The starting design is an 89-residue helical minibinder set against a bacterial DUF2007 domain-containing protein.

Target sequence: MAFSLFRVKYVPVYTAFDVNRAWIVQEKLLCNGIKASIEVESCTQADLCASKASYSVCVPGNKANKAKELLDK

Starting binder: GKKYEKMMKMIEQNVANLMESIAKNKFSKKEIQEVEKEIRKFIKLQFKKLRKKAKAAGKDDKLVKRRFKKSMKRLRRFFARLKARAKRQ

The predicted pose of the binder on its target:
């Protein structure tokens, strides 16, 4: 079945350079019924992020808009 | 209650998820050092809060201390492996 090739993909909705900030956001999303995980990512533009890793809060793609709206205020 | 045990399991799961996320990527030595520092600091903070909650619930915090030490040991071993991998790259 073609649908078996599409796993629920998590997409980033918030990114920080402080893991504590990311966990606060993750906790807010979880408290509002939105599954969330933190992904640690390498800096892709070294001159912009000074070789600092980033912490992205990710949610299921079908919840991304709801999550962004919740975090916007 | 057992709210502190549920929180402890959540913290432990988050630590495991972070290590898995870090292992999937290639990080520079500088990034590895920074990530290790950040995660160690945060985990220490979370377990300190957890011990306070266990004491407030009238429970012995020995379990929380044991789980904290276990988590820190796993984290130390994990980052030692990452640092060794980065030197070979």
């Amino acid at each position: 079945m073609a649908f078996s090739l599409f796993r629920v993909k998590y997409v980033p909705v918030y990114t920080a350079f402080d893991v504590n900030r990311a966990w606060i956001v993750q906790e807010k999303l979880l408290c509002n019924g939105i599954k969330a995980s933190i992904e640690v990512e390498s800096c892709t533009q070294a001159d912009l992020c000074a070789s600092k890793a980033s912490y992205s809060v990710c949610v299921p793609g079908n919840k991304a808009n709801k999550a962004k709206e919740l975090l916007d205020k | 209650g057992k709210k502190y045990e549920k929180m402890m399991k959540m913290i432990e799961q988050n630590v495991a998820n972070l290590m898995e996320s870090i292992a999937k990527n290639k990080f520079s030595k500088k990034e590895i050092q920074e990530v290790e520092k950040e995660i160690r600091k945060f985990i220490k903070l979370q377990f300190k809060k957890l011990r306070k909650k266990a004491k407030a619930a009238g429970k012995d915090d020995k379990l929380v201390k044991r789980r904290f030490k276990k988590s820190m040991k796993r984290l130390r071993r994990f980052f030692a492996r990452l640092k060794a991998r980065a030197k070979r790259q």

All structures here are models, and the binding outcomes are predictions drawn from them, not measurements.

The binder's first helix lies across the target's helical Trp23 and its strand residues Ile38 to Val40. Phe27, in the binder's connecting loop, rests on target Val40 to Ser42 and Ala53. From the second helix, Glu31 hydrogen-bonds to target Ser42 and the Cys43 backbone, while Phe42 and Gln46 lean on target Trp23. Each candidate carries one or more binder mutations and is compared with the parent, the best design so far.

## Candidate 1: position 18

Changing leucine 18 to methionine makes predicted binding stronger. The leucine, in the first helix, touches target Ile38, whereas methionine also reaches Val19 and Val40. Its longer, flexible chain probably fits this nonpolar patch better, although binder Ser21 and Asn25 give up hydrogen bonds. This becomes the parent.

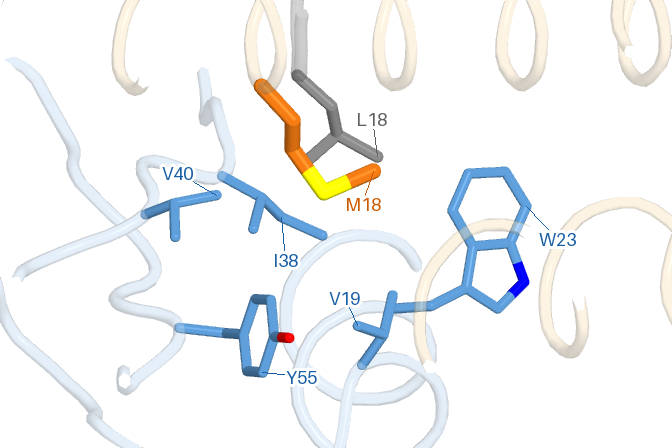
Leucine 18 to methionine, with the old side chain gray, the new one orange, and target residues including Val19, Ile38 and Val40 blue. These views use one predicted model apiece and draw its polar contacts as dashes; the discussion ignores those that don't recur across predictions.

## Candidate 2: positions 10, 22 and 27

Methionine 10 to leucine, isoleucine 22 to leucine and phenylalanine 27 to tryptophan together leave predicted binding about the same. Leu10 adds target Leu30 to its Trp23 contact, and the other two keep their partners. Binder Glu31 loses its bond to the target's Cys43 backbone, so gains and losses may cancel. The parent stays.

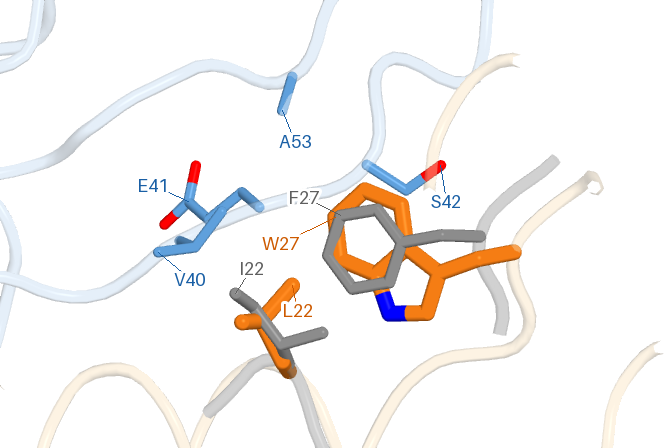
Phenylalanine 27 to tryptophan and isoleucine 22 to leucine, beside target Val40, Glu41, Ser42 and Ala53.

## Candidate 3: positions 10, 27 and 31

The combination of methionine 10 to tyrosine, phenylalanine 27 to tryptophan and glutamate 31 to leucine is disfavored by the calculation. Tyr10 gains target Gln26 and Leu30, and Trp27 keeps the phenylalanine's partners. Leu31, however, cannot hydrogen-bond to target Ser42 and Cys43, a plausible cause that this candidate does not isolate.

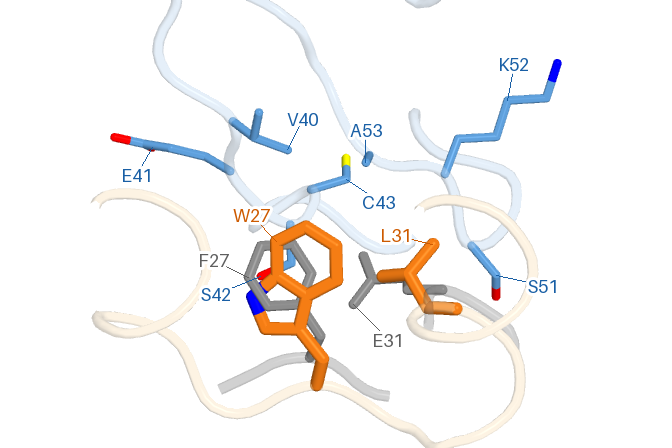
Glutamate 31 to leucine and phenylalanine 27 to tryptophan, near target Val40 to Cys43 and Ser51 to Ala53.

## Candidate 4: positions 10 and 38

With methionine 10 to leucine and glutamate 38 to aspartate, predicted binding is stronger. Leu10 again spans target Trp23 and Leu30. In the second helix, the shorter Asp38 hydrogen-bonds to target Tyr55 and no longer sits close to the like charge of target Asp18. Either mutation could be responsible, and both are carried forward.

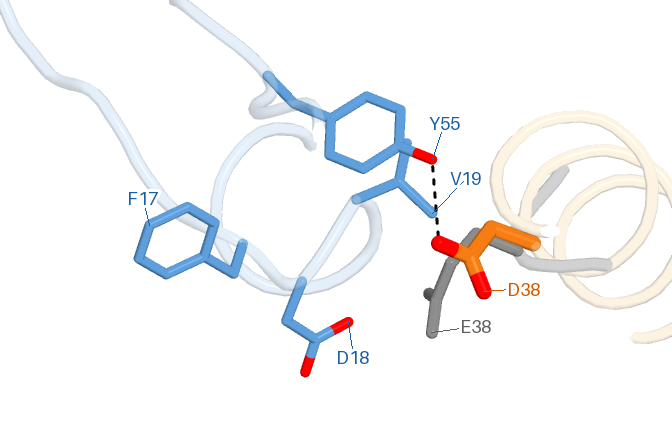
Glutamate 38 to aspartate, with target Phe17, Asp18, Val19 and Tyr55.

## Candidate 5: position 31

On its own, glutamate 31 to leucine gives weaker predicted binding. Leucine lies against target Ser42 and Lys52 but forfeits the hydrogen bonds to Ser42 and the Cys43 backbone. The binder's Lys26 backbone also lets go of target Ser42, suggesting that the glutamate helps seat the neighboring loop.

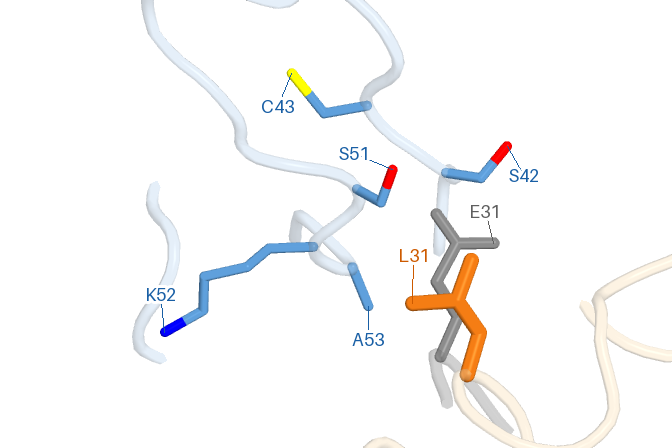
Glutamate 31 to leucine, among target Ser42, Cys43, Lys52 and Ala53.

## Candidate 6: position 25

Asparagine 25 to lysine makes no real difference to predicted binding. The loop asparagine has no steady partner in the parent, while lysine forms salt bridges with target Glu39 and Glu41 and bonds to the Val40 backbone. Surface charge pairs often barely repay the water they displace, which may apply here. The asparagine stays.

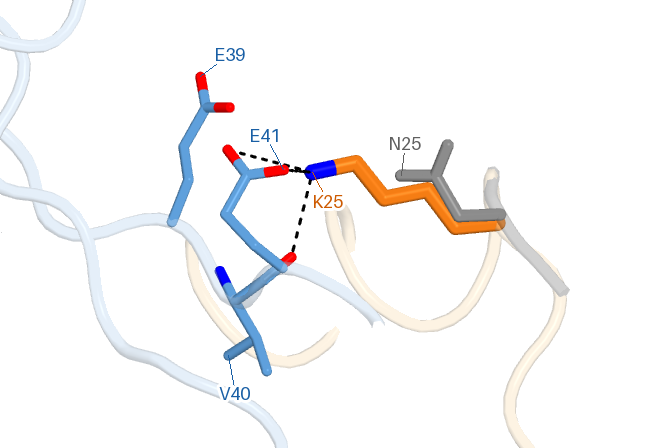
Asparagine 25 to lysine, facing target Glu39, Val40 and Glu41.

## Candidate 7: positions 11 and 22

Predicted binding is far weaker after isoleucine 11 to valine and isoleucine 22 to lysine. These first-helix positions still touch target Trp23 and Val40, respectively, so the contacts do not explain the drop. A charge against nonpolar Val40 may be costly, though the smaller valine could also contribute.

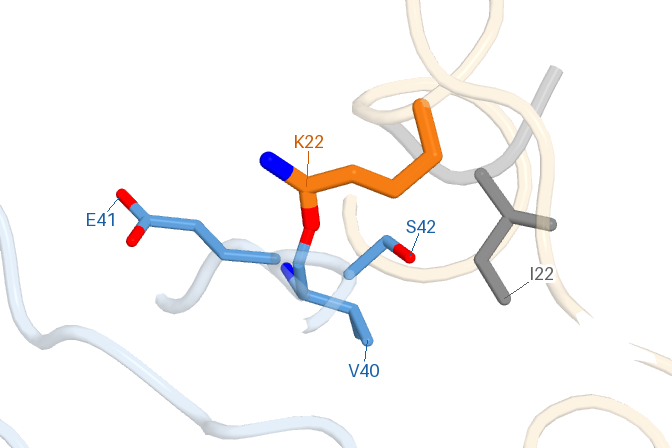
Isoleucine 22 to lysine, next to target Val40, Glu41 and Ser42.

## Candidate 8: position 24

The calculation is essentially indifferent to lysine 24 to arginine. Neither side chain, at the end of the first helix, keeps steady contact with the target, and the positive charge is preserved. The parent is unchanged.

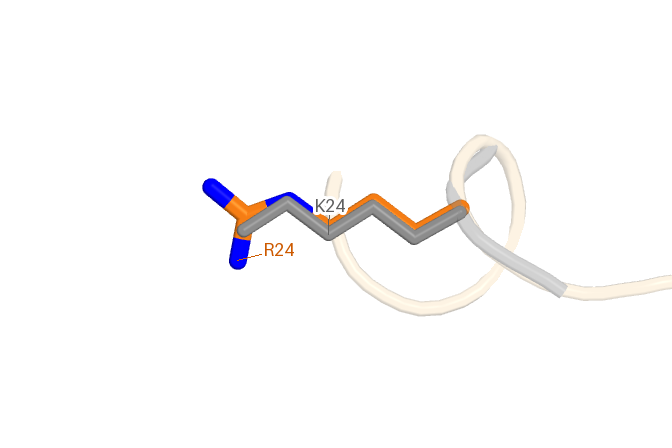
Lysine 24 to arginine, with no target residue near enough to be drawn.

## Candidate 9: positions 7 and 31

Pairing methionine 7 to glutamine with glutamate 31 to aspartate weakens predicted binding. Gln7 trades packing on target Trp23 for a hydrogen bond to Glu27. Asp31 keeps its charge but only grazes the target's loops, apparently too short to bond with Ser42 and Cys43. Either loss could matter.

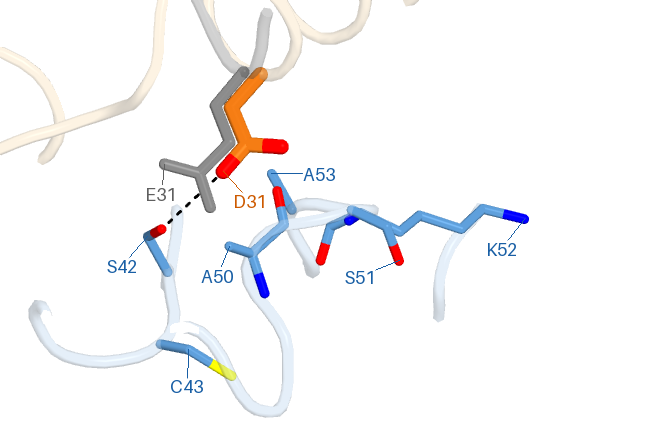
Glutamate 31 to aspartate, near target Ser42, Cys43 and Ala50 to Ala53.

## Candidate 10: position 31

Glutamate 31 to methionine is disfavored by the calculation. Methionine has the reach to touch target Ser42 and Ser51 to Ala53, but it lacks the carboxylate. As with leucine, the hydrogen bonds vanish and the binder's loop loosens its contacts, so extra packing seems a poor substitute.

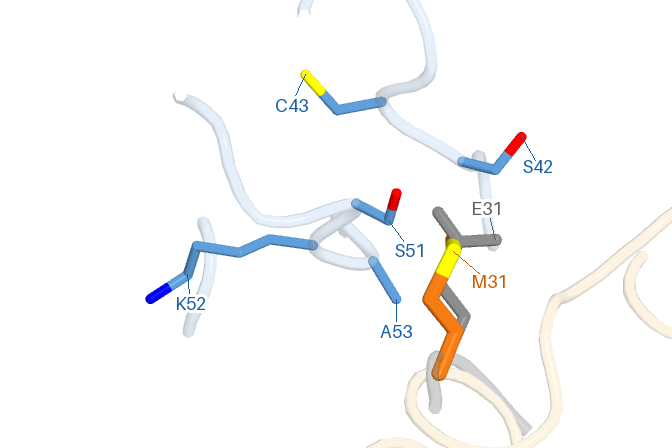
Glutamate 31 to methionine, among target Ser42, Cys43 and Ser51 to Ala53.

## Candidate 11: positions 10, 18 and 31

Leucine 10 to serine, methionine 18 to tryptophan and glutamate 31 to isoleucine make predicted binding much weaker. Ser10 loses target Leu30 and only brushes Trp23. The bulky Trp18 gives up target Val40 and Tyr55, and Ile31 cannot replace the glutamate's hydrogen bonds. With all three sites disturbed, no single mutation can take the blame.

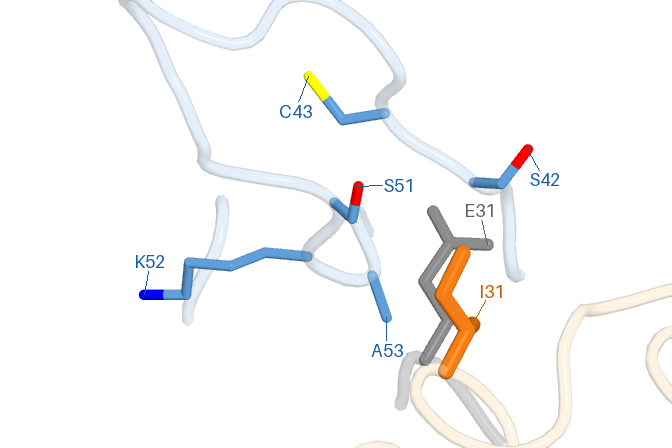
Glutamate 31 to isoleucine, with target Ser42, Cys43, Ser51 and Ala53.

## Candidate 12: position 27

For phenylalanine 27 to tyrosine, predicted binding is far weaker. The ring keeps its target neighbors and even adds a hydrogen bond to the Val40 backbone, so the contacts offer no explanation. One possibility is that a hydroxyl is costly to bury in this spot.

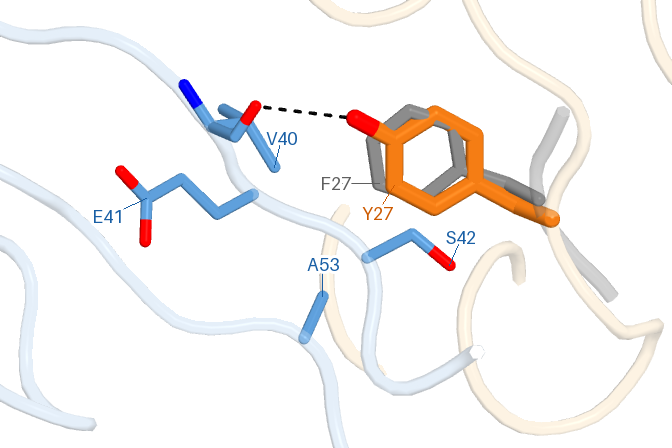
Phenylalanine 27 to tyrosine, against target Val40, Glu41, Ser42 and Ala53.

## Candidate 13: position 42

Predicted binding holds roughly level with phenylalanine 42 to tryptophan. Both rings pack from the second helix onto target Val19 and Trp23, and tryptophan adds Asn20. There seems to be room for a larger aromatic but little reward, and the parent keeps phenylalanine.

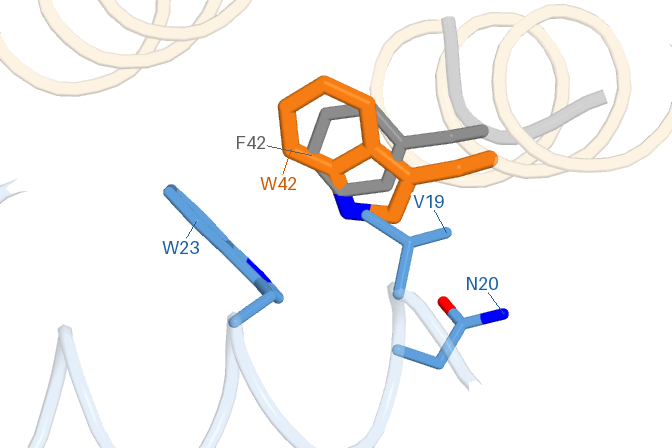
Phenylalanine 42 to tryptophan, beside target Val19, Asn20 and Trp23.

## Candidate 14: positions 11, 27 and 34

The calculation disfavors isoleucine 11 to serine combined with phenylalanine 27 to arginine and glutamate 34 to tyrosine. Ser11 still touches target Trp23, while Arg27 exchanges the ring's packing for a bond to the target's Val40 backbone. Tyr34, replacing a marginal contact, bonds to the target's Phe17 backbone and lies along Ser51 to Ala53. The lost nonpolar surface may outweigh these gains.

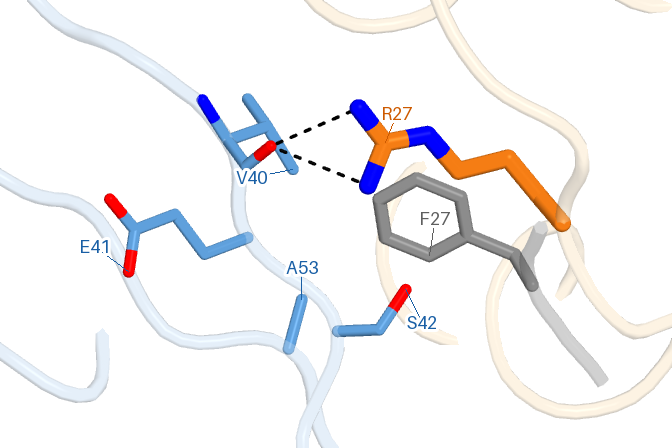
Phenylalanine 27 to arginine, near target Val40, Glu41, Ser42 and Ala53.

## Candidate 15: positions 14, 34 and 82

Asparagine 14 to threonine, glutamate 34 to asparagine and leucine 82 to alanine are together favored by the calculation. Thr14 retains the packing on target Trp23 and the hydrogen bond to Gln26, and adds Ile38, plausibly through its methyl group. Asn34 only skims the target, and position 82, in the third helix, has no steady contact either way. Thr14 offers the most visible explanation but is not tested alone. All three enter the new parent.

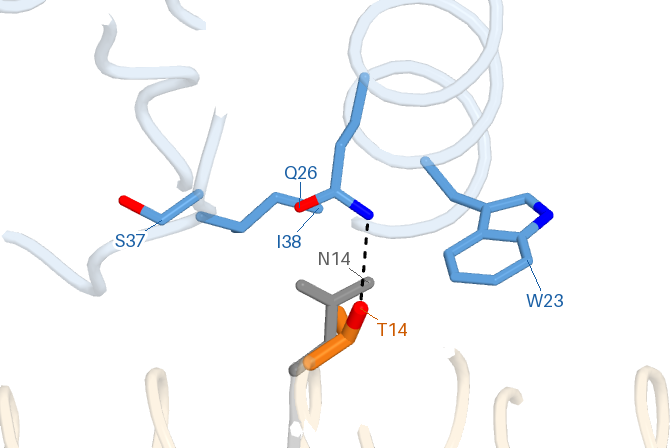
Asparagine 14 to threonine, with target Trp23, Gln26, Ser37 and Ile38.

## Candidate 16: position 18

Replacing methionine 18 with tyrosine leads to weaker predicted binding. The ring covers target Val19, Ile38 and Val40 but misses Tyr55, and binder Thr14 slips off target Ile38. A rigid aromatic probably follows this surface less well than methionine does.

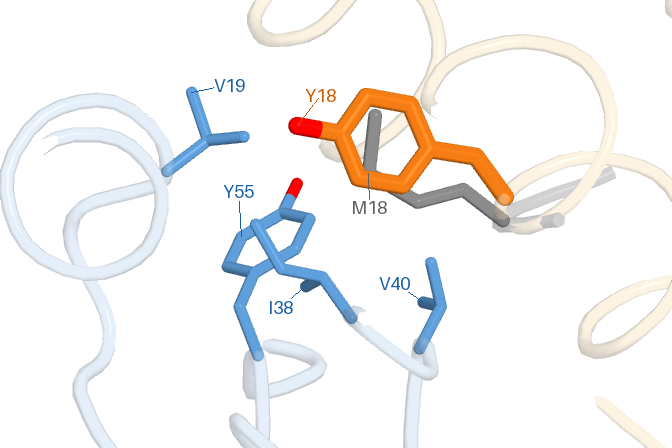
Methionine 18 to tyrosine, among target Val19, Ile38, Val40 and Tyr55.

## Candidate 17: positions 27 and 34

Taken together, phenylalanine 27 to alanine and asparagine 34 to glutamine weaken predicted binding. Alanine gives up the ring's broad footprint and barely reaches target Ser42, although binder Ser21 and Asn25 gain contacts nearby. Position 34 remains marginal, making the missing ring the likelier cause.

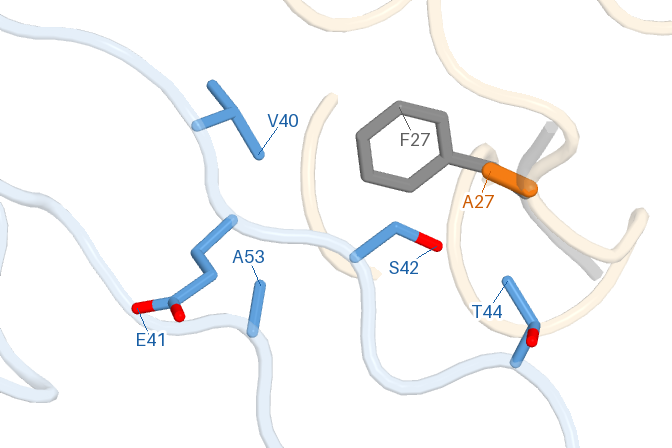
Phenylalanine 27 to alanine, near target Val40 to Ser42, Thr44 and Ala53.

## Candidate 18: positions 7 and 27

Methionine 7 to leucine with phenylalanine 27 to leucine leaves predicted binding little changed. Leu7 keeps the contact with target Trp23. Leu27 retains only target Ser42, while binder Asn25 gains a bond to the target's Val40 backbone, perhaps compensating. A ring therefore seems dispensable in this pairing, but the parent stays.

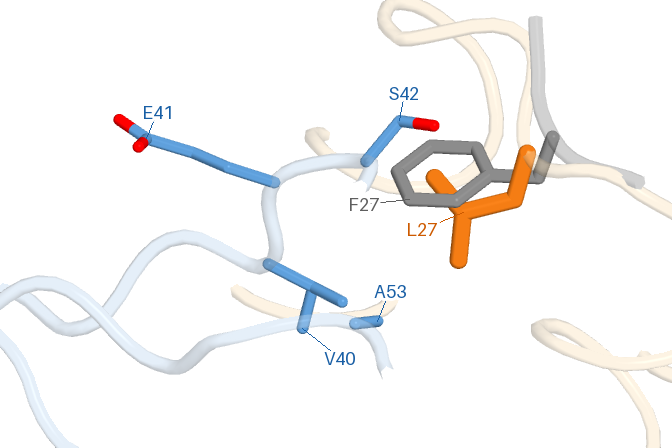
Phenylalanine 27 to leucine, beside target Val40, Glu41, Ser42 and Ala53.

## The resulting design

Candidate 15 is the best overall, with a confidently modeled interface and far stronger predicted binding than the start. It carries Leu10, Thr14, Met18, Asn34, Asp38 and Ala82.

Final binder: GKKYEKMMKLIEQTVANMMESIAKNKFSKKEIQNVEKDIRKFIKLQFKKLRKKAKAAGKDDKLVKRRFKKSMKRLRRFFARAKARAKRQ

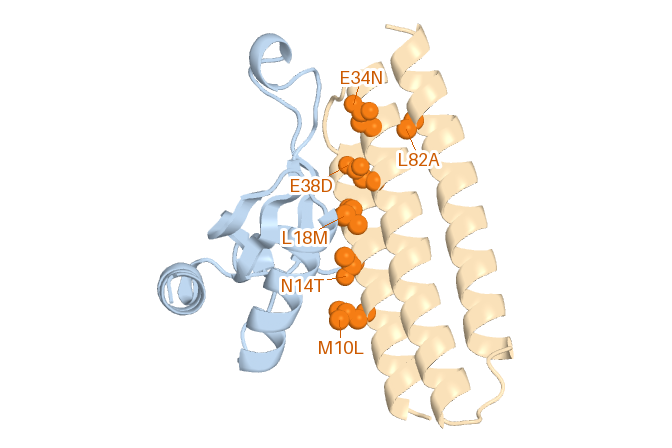
The whole final complex, with the target pale blue, the binder pale orange and the side chains that differ from the start as orange spheres.

## What this target wants

The predictions favor a largely nonpolar cover over target Trp23, supplied by binder Met7, Leu10, Ile11 and Phe42, with Gln46 alongside. On the target's Val19, Ile38 and Val40 patch, they prefer flexible Met18 to leucine or tyrosine, with Ile22 and Val35 also covering Val40. Binder position 27 suits phenylalanine, and tryptophan or leucine is tolerated alongside other mutations.

Among polar contacts, the clearest computed preference is for binder Glu31, which has both the length and the carboxylate to bond with target Ser42 and Cys43. Binder Thr14 at target Gln26 and binder Asp38 at target Tyr55 belong to favored combinations.

The calculations argue against tyrosine at binder position 27 and nonpolar replacements at 31. Less directly, they disfavor lysine at 22, aspartate at 31, alanine or arginine at 27, and polar residues at 7, 10 and 11. Added salt bridges at 25 and a larger ring at 42 bring no predicted gain.